# Nanobody substitutions against a Brevibacillus pentapeptide repeat-containing protein

Target, a pentapeptide repeat-containing protein from Brevibacillus: MDELHRVPGLLGVQFAYADLEGADFRHSRLYHANFHGANMRNAVFFEKDRERFALSVAQRQQIEWKTE

Starting nanobody, numbered sequentially: DVQLVESGGGSVQAGGSLRLSCAASGKTDSILIMGWFRQAPGKEREGVAAGVPGARYRYYADSVKGRFTVSLDNAENTVYLQMNSLKPEDTALYYCAALDKGSRSSPFTIKFDYWGQGTQVTVSS

A model of the two together, with the target as the first chain:
């Protein structure tokens, strides 16, 4: 079993205050990821996932939303 | 569908430097996070450093901050770990690992999907 006990800063996929400019989250299923305070400028998500990730209003305005 | 191959391990005196490489092949567009883990004899495996391809985000364990630098070459699908000011306590088997975009992690547990074979780093006094 290749389980990780803990990765500080990555437990539960923690991106708090991370610089995620340009990161591509299309096809991602990490709906529990913590984006608090993260820079989401030009990060890429599918429009269909708009309500599936825990994103602030400001972050949703930063994101480049893609169809399909 | 992703294969990871580490290289660059070896023996070095304390204070020295090594650079590890990890080449990814296969469906590399599916990778969300690439990183480095290590396991010393008698200790639990621990996260060392990680990055998100295409983004500036980098994670470092407190024990390596300021000494280690992770970098990613998206064109070559390769992640590097530059290890400077090495100490005997850095001696470990170092693994490259990757988290698939489709992975479903709980809020309290991350399971990386792909793992390399490991490369040994030995730092002598």
């Amino acid at each position: 079993m290749d389980e990780l006990h803990r990765v500080p800063g990555l437990l539960g996929v923690q991106f708090a205050y991370a610089d995620l400019e340009g990161a591509d989250f299309r096809h991602s299923r990490l709906y529990h990821a913590n984006f608090h305070g993260a820079n989401m400028r030009n990060a890429v998500f599918f429009e269909k996932d708009r309500e599936r990730f825990a994103l602030s209003v400001a972050q949703r305005q930063q994101i480049e939303w893609k169809t399909e | 569908d992703v294969q990871l191959v580490e290289s660059g391990g070896g023996s070095v005196q304390a204070g020295g430097s090594l650079r590890l490489s990890c080449a990814a092949s296969g469906k590399t567009d599916s990778i969300l996070i690439m990183g480095w883990f290590r396991q010393a004899p008698g200790k639990e495996r621990e996260g060392v450093a990680a990055g998100v391809p295409g983004a500036r985000y980098r994670y470092y364990a407190d024990s390596v901050k300021g000494r280690f630098t992770v970098s990613l070459d998206n064109a070559e699908n390769t992640v590097y770990l530059q290890m400077n000011s090495l100490k005997p306590e850095d001696t470990a088997l170092y693994y490259c690992a990757a988290l698939d975009k489709g992975s479903r992690s709980s809020p309290f547990t991350i399971k990386f999907d792909y793992w390399g074979q490991g490369t040994q780093v030995t730092v002598s006094s």

All structures here, and all verdicts on whether binding rises, falls or holds, come from computation rather than measurement.

## CDR2 and the region around target Leu10

Q: What does Y57A + Y59D + P107S + F108Y do to the starting nanobody?

A: The set is predicted to be strongly beneficial, and this candidate becomes the parent, the design that receives further substitutions. The start has no reliable docked arrangement. Now, in CDR2, Ala57 forms a backbone-to-backbone hydrogen bond with target Asp19, while Asp59 lies against target Gly9 and Leu10 and hydrogen-bonds to the Leu10 backbone. CDR3's Ser107 and Tyr108 make no lasting contact. The CDR2 pair plausibly matters most, though no substitution is isolated.

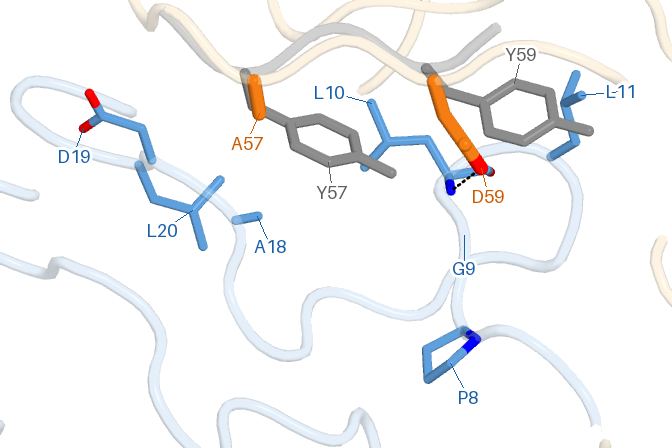
Y57A + Y59D near target Gly9, Leu10 and Asp19, with old side chains gray, new ones orange and target residues blue. In every panel, a dashed line is a polar contact in that particular model; the text goes by what most predictions agree on, which may be fewer bonds.

Q: How does D59Y + R104S compare with this parent?

A: It is predicted to be very damaging. Tyr59 loses the hydrogen bond and only grazes the target, while CDR3's Ser104 gives up arginine's packing on target Arg29. The nanobody shifts, pulling its Phe37 and Ala50 off target Leu11 and its Val52 off Leu10. The parent stays.

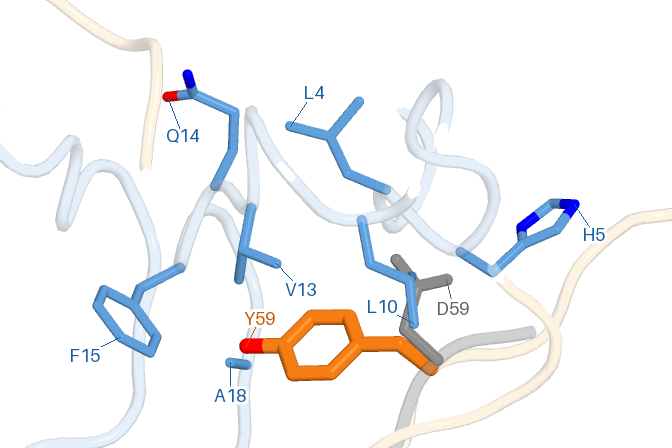
D59Y near target Leu10, Gln14, Phe15 and Ala18.

## CDR1, CDR2 and the hydrophobic surface

Q: What happens with L32W + V52I + R56N + S105F?

A: The prediction is strongly deleterious, with no dependable binding arrangement left. In the parent, CDR1's Leu32 rests on target Phe15 and Phe25, Val52 on Leu10 and Leu20, and Arg56 on Asp19; Ser105 is peripheral. Larger side chains may crowd the hydrophobic contacts.

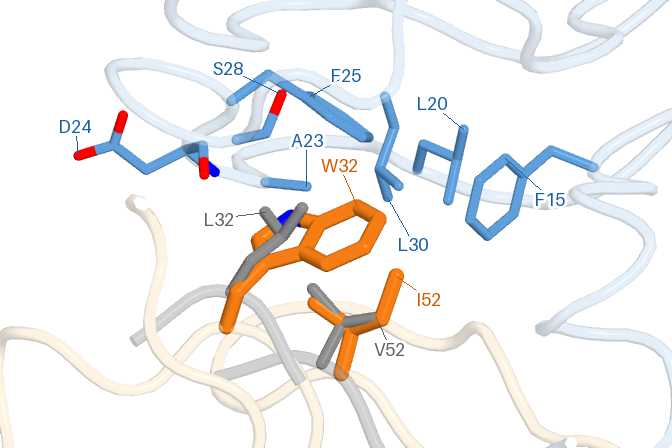
L32W + V52I near target Phe15, Leu20 and Phe25.

Q: And I33T + S105A?

A: This pair is predicted to be highly damaging too. CDR1's Ile33 packs against target Val13 and Phe15, whereas the smaller, polar threonine merely brushes Leu10 and Phe15. Position 105 remains marginal, and Arg104 leaves target Arg29. Lost hydrophobic packing is the likeliest cause.

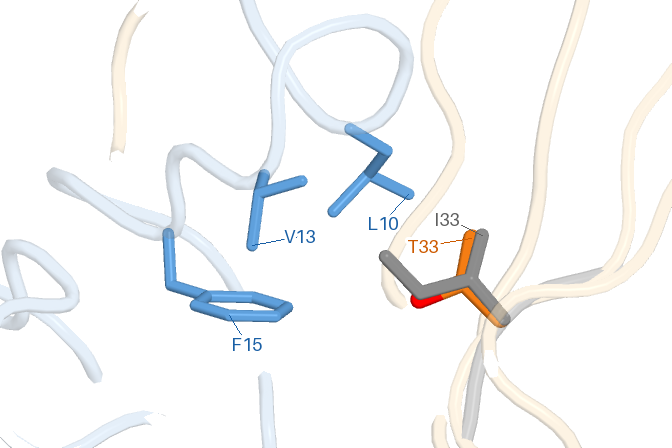
I33T beside target Leu10, Val13 and Phe15.

Q: How does A55Q + A57E fare in CDR2?

A: It is predicted to be strongly deleterious, and docking becomes uncertain. The parent's Ala55 nestles against target Leu20 and Ala23, where glutamine may not fit. Glu57 could also bring negative charge too near target Asp19.

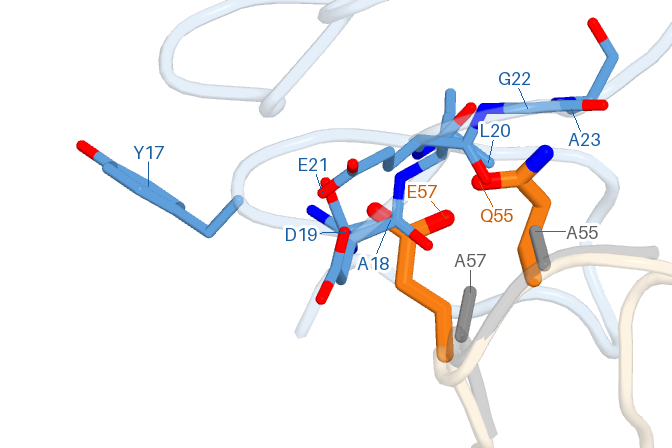
A55Q + A57E, overlaid on the parent's pose, near target Asp19, Leu20 and Ala23.

Q: What about L32R + S103N?

A: A severely damaging effect is predicted, again without a credible complex. CDR3's Ser103 only skims target Arg29 and Leu30, so suspicion falls on Arg32, which puts a charge where leucine meets the target's phenylalanines.

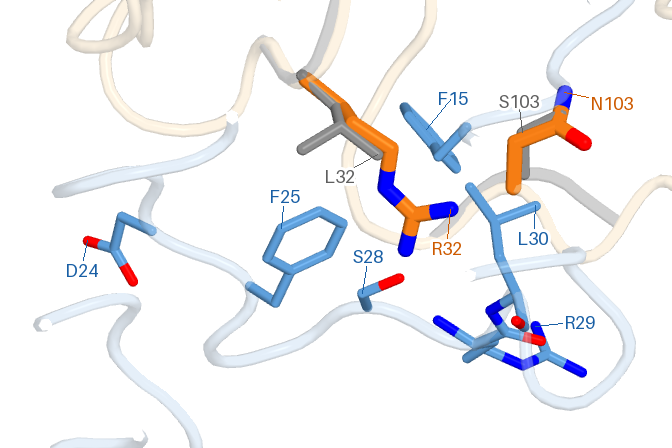
L32R + S103N, overlaid on the parent's pose, near target Phe15, Phe25 and Arg29.

Q: Where does A57L + I110H lead?

A: The predicted result is strongly deleterious, with no settled pose. Leucine might disturb Ala57's close backbone pairing with target Asp19. Alternatively, histidine may be too polar for CDR3's Ile110 site, which lightly touches target Leu11, Gly12 and Val13.

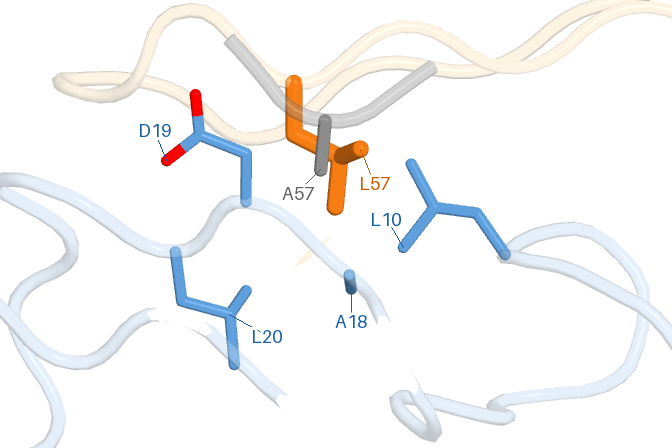
A57L near target Leu10, Ala18, Asp19 and Leu20.

## CDR3 and its surroundings

Q: What is the effect of K101Y + S105R?

A: It is predicted to be very damaging, leaving no trustworthy pose. The parent's Lys101 forms a salt bridge with target Asp24, hydrogen-bonds to that residue's backbone, and uses its own backbone to bond with Ser28 and Arg29. Tyrosine cannot supply the salt bridge, although Arg105 may share the blame.

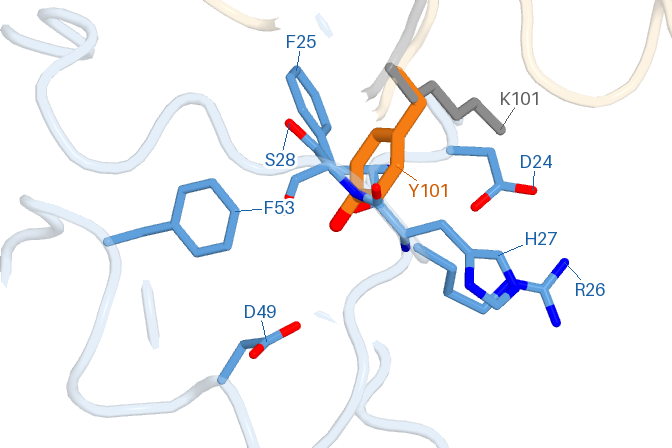
K101Y, overlaid on the parent's pose, near target Asp24, Arg26 and Ser28.

Q: What does A57Y + R104S bring?

A: This candidate is predicted to be strongly deleterious. Tyr57 keeps the backbone bond to target Asp19 and adds packing on Leu11, Phe15, Ala18 and Leu20, while Ser104 scarcely reaches target Arg29. The nanobody shifts: its Leu32 gains target Leu30, but Ile33, Phe37 and Val52 lose Val13, Leu11 and Leu10, respectively. New contacts at one site can evidently come with losses elsewhere.

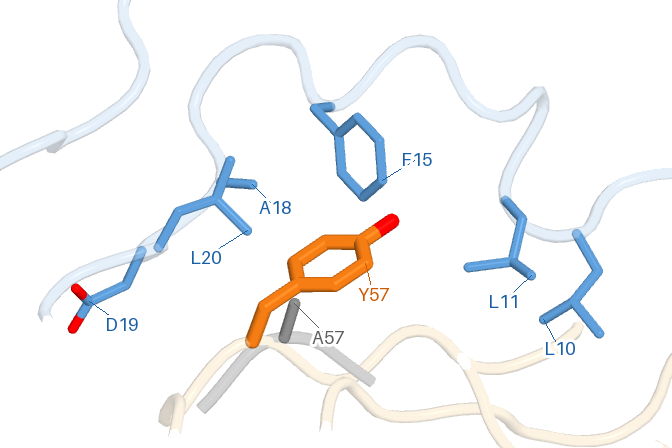
A57Y near target Leu11, Phe15, Asp19 and Leu20.

Q: What follows from T109P + K111S?

A: The pair is predicted to be advantageous and is carried into the new parent. Neither CDR3 position steadily touches the target, before or after. Elsewhere, Asp59 gains packing and a hydrogen bond to the backbone at target Leu11, and Phe112 reaches Val13, although Val52 loses Leu20. Proline may help by restraining the loop, but direct contacts do not explain the gain.

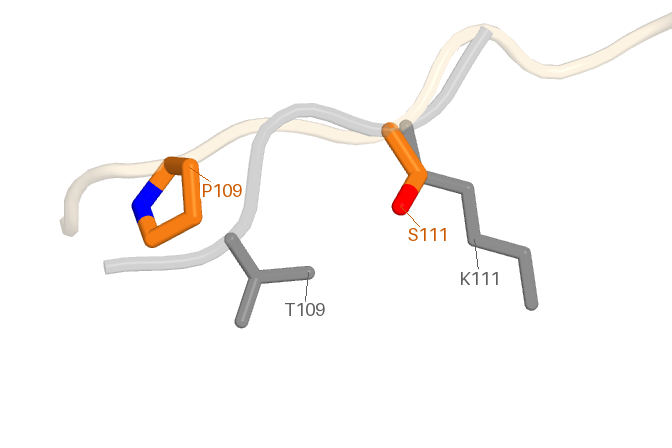
T109P + K111S, with no target residue close enough to draw.

Q: What about S103T + R104Y on that background?

A: A beneficial effect is predicted, so this candidate takes over as parent. Thr103, like serine, just grazes target Arg29 and Leu30. Tyr104 keeps the packing on Arg29 without arginine's like charge, and extends to target Tyr31 and His32. Both candidates with Ser104 also remove that charge yet rank far lower, suggesting that packing matters, though position 104 never changes alone.

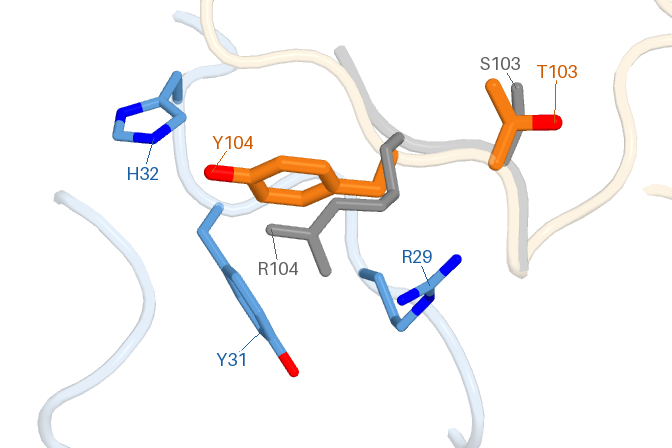
S103T + R104Y beside target Arg29, Tyr31 and His32.

## Contacts across the three loops

Q: How does L32I + G51L + D59L + Y108I perform?

A: It is predicted to be severely damaging, with no convincing complex. Leu59 cannot make aspartate's hydrogen bonds. Ile108 replaces a tyrosine that by now packs on target Val13 and Gln14 and bonds to the Val13 backbone. Branching at 32, or bulk at Gly51 beside target Leu10, could also contribute.

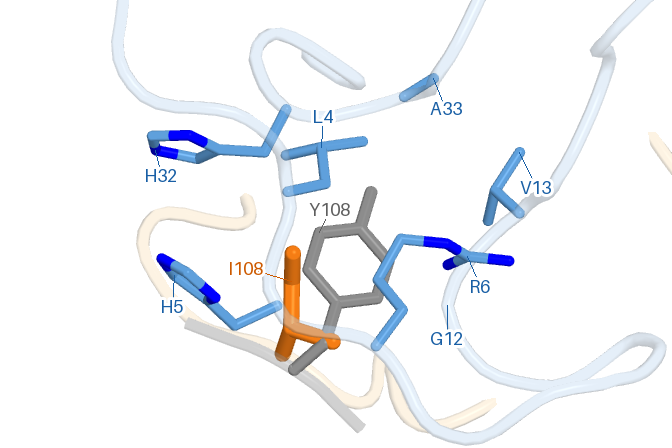
Y108I near target Gly12, Val13, His32 and Ala33.

Q: What does R56I + G102I do?

A: The prediction is deleterious, though less dramatically. Ile56 still packs on target Asp19, but without a complementary charge. Ile102 loses glycine's backbone hydrogen bond to target Arg29, perhaps because it bends less freely. New contacts from Lys101, Tyr108 and Pro109 to target Arg26, Ala33 and Gly12 do not compensate, and the parent stays.

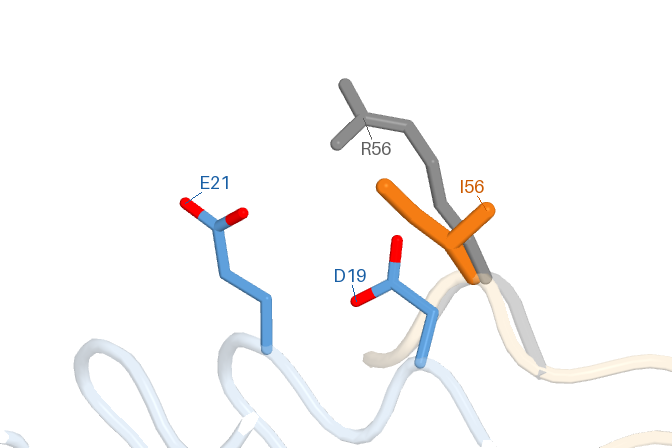
R56I near target Asp19 and Glu21.

Q: And A55N + S105Q?

A: These are predicted to be highly damaging, and no clear pose emerges. Ser105 only brushes target His32, so the likelier problem is again a larger, polar residue where Ala55 meets target Leu20 and Ala23.

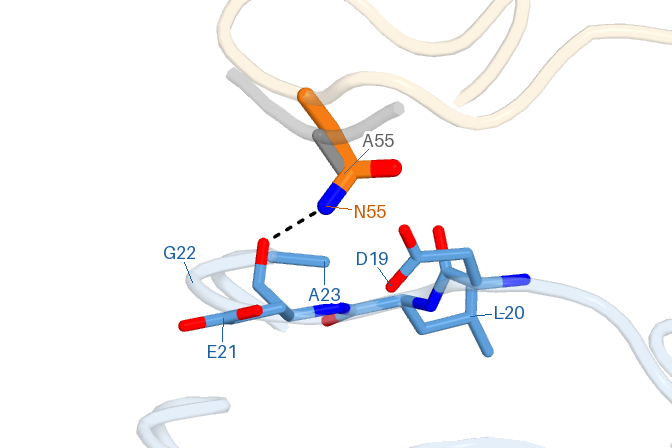
A55N near target Leu20 and Ala23.

Q: What comes of A57I + D59K?

A: A strongly deleterious effect is predicted, with docking unresolved. Lysine cannot accept hydrogen bonds from the backbone of target Leu10 and Leu11 as aspartate can, and branched Ile57 may hinder the pairing with target Asp19.

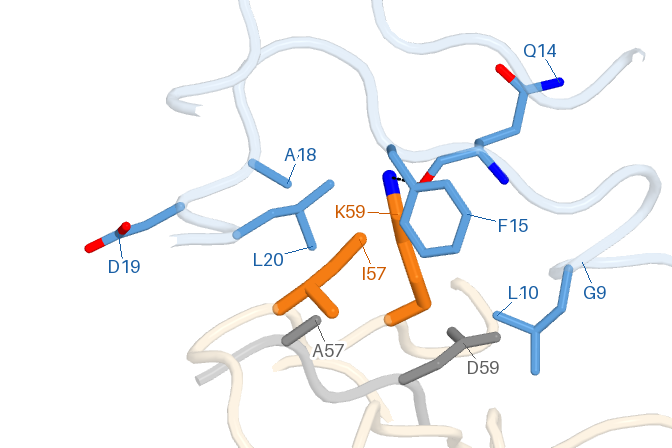
A57I + D59K near target Gly9, Leu10 and Asp19.

Q: How does L32T + I33Q + V52I + A57G turn out?

A: It is predicted to be very damaging, without a reliable pose. Polar residues replace the CDR1 side chains covering target Leu10, Val13, Phe15 and Phe25. Ile52 adds bulk beside Leu10, and Gly57 may loosen the backbone facing Asp19. Their separate effects are unknown.

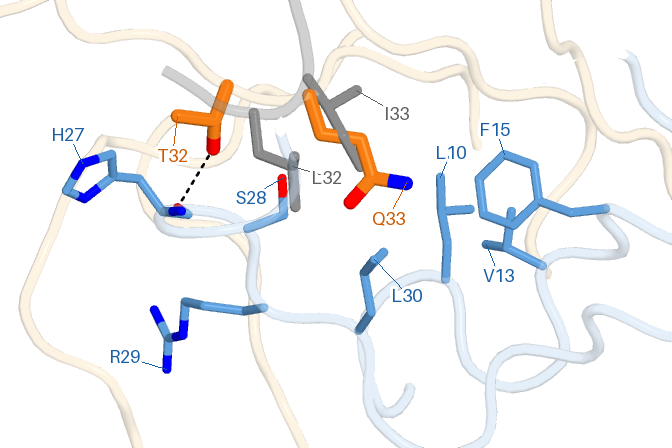
L32T + I33Q near target Leu10, Val13 and Phe15.

## The whole interface

The best design carries Y57A + Y59D + S103T + R104Y + P107S + F108Y + T109P + K111S. It has a confidently modelled interface and is predicted to bind far better than the start.

Its sequence: DVQLVESGGGSVQAGGSLRLSCAASGKTDSILIMGWFRQAPGKEREGVAAGVPGARARDYADSVKGRFTVSLDNAENTVYLQMNSLKPEDTALYYCAALDKGTYSSSYPISFDYWGQGTQVTVSS

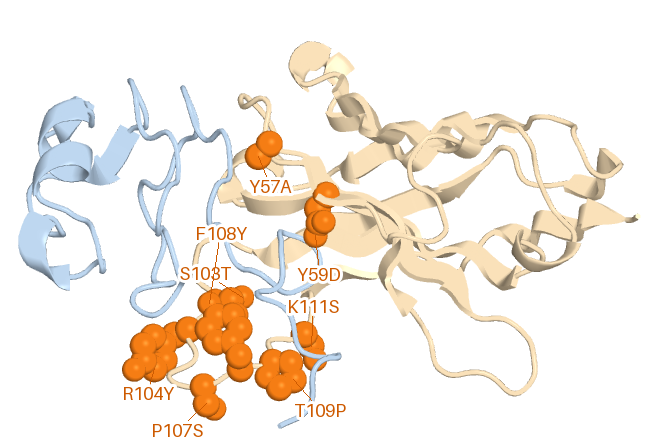
The final complex, with the target pale blue, the nanobody pale orange and side chains differing from the start as orange spheres.

The predictions favor hydrophobic cover for target Leu10, Leu11, Val13, Phe15 and Phe25, supplied by the nanobody's Leu32, Ile33, framework Phe37, Ala50, Val52, Leu99, Ile110 and Phe112. In CDR2, they favor alanine at 55 against target Leu20 and Ala23, alanine at 57 beside Asp19, and aspartate at 59 for the Leu10 and Leu11 backbone. In CDR3, they favor positive Lys101 for target Asp24, flexible Gly102 and aromatic Tyr104 at Arg29, and Tyr108 at Val13.

Since substitutions always come in groups, these preferences are inferences. The predictions argue against polar or oversized residues at 32, polar ones at 33, extra bulk at 55 and 57, and giving up Asp59's hydrogen bonds or Lys101's salt bridge.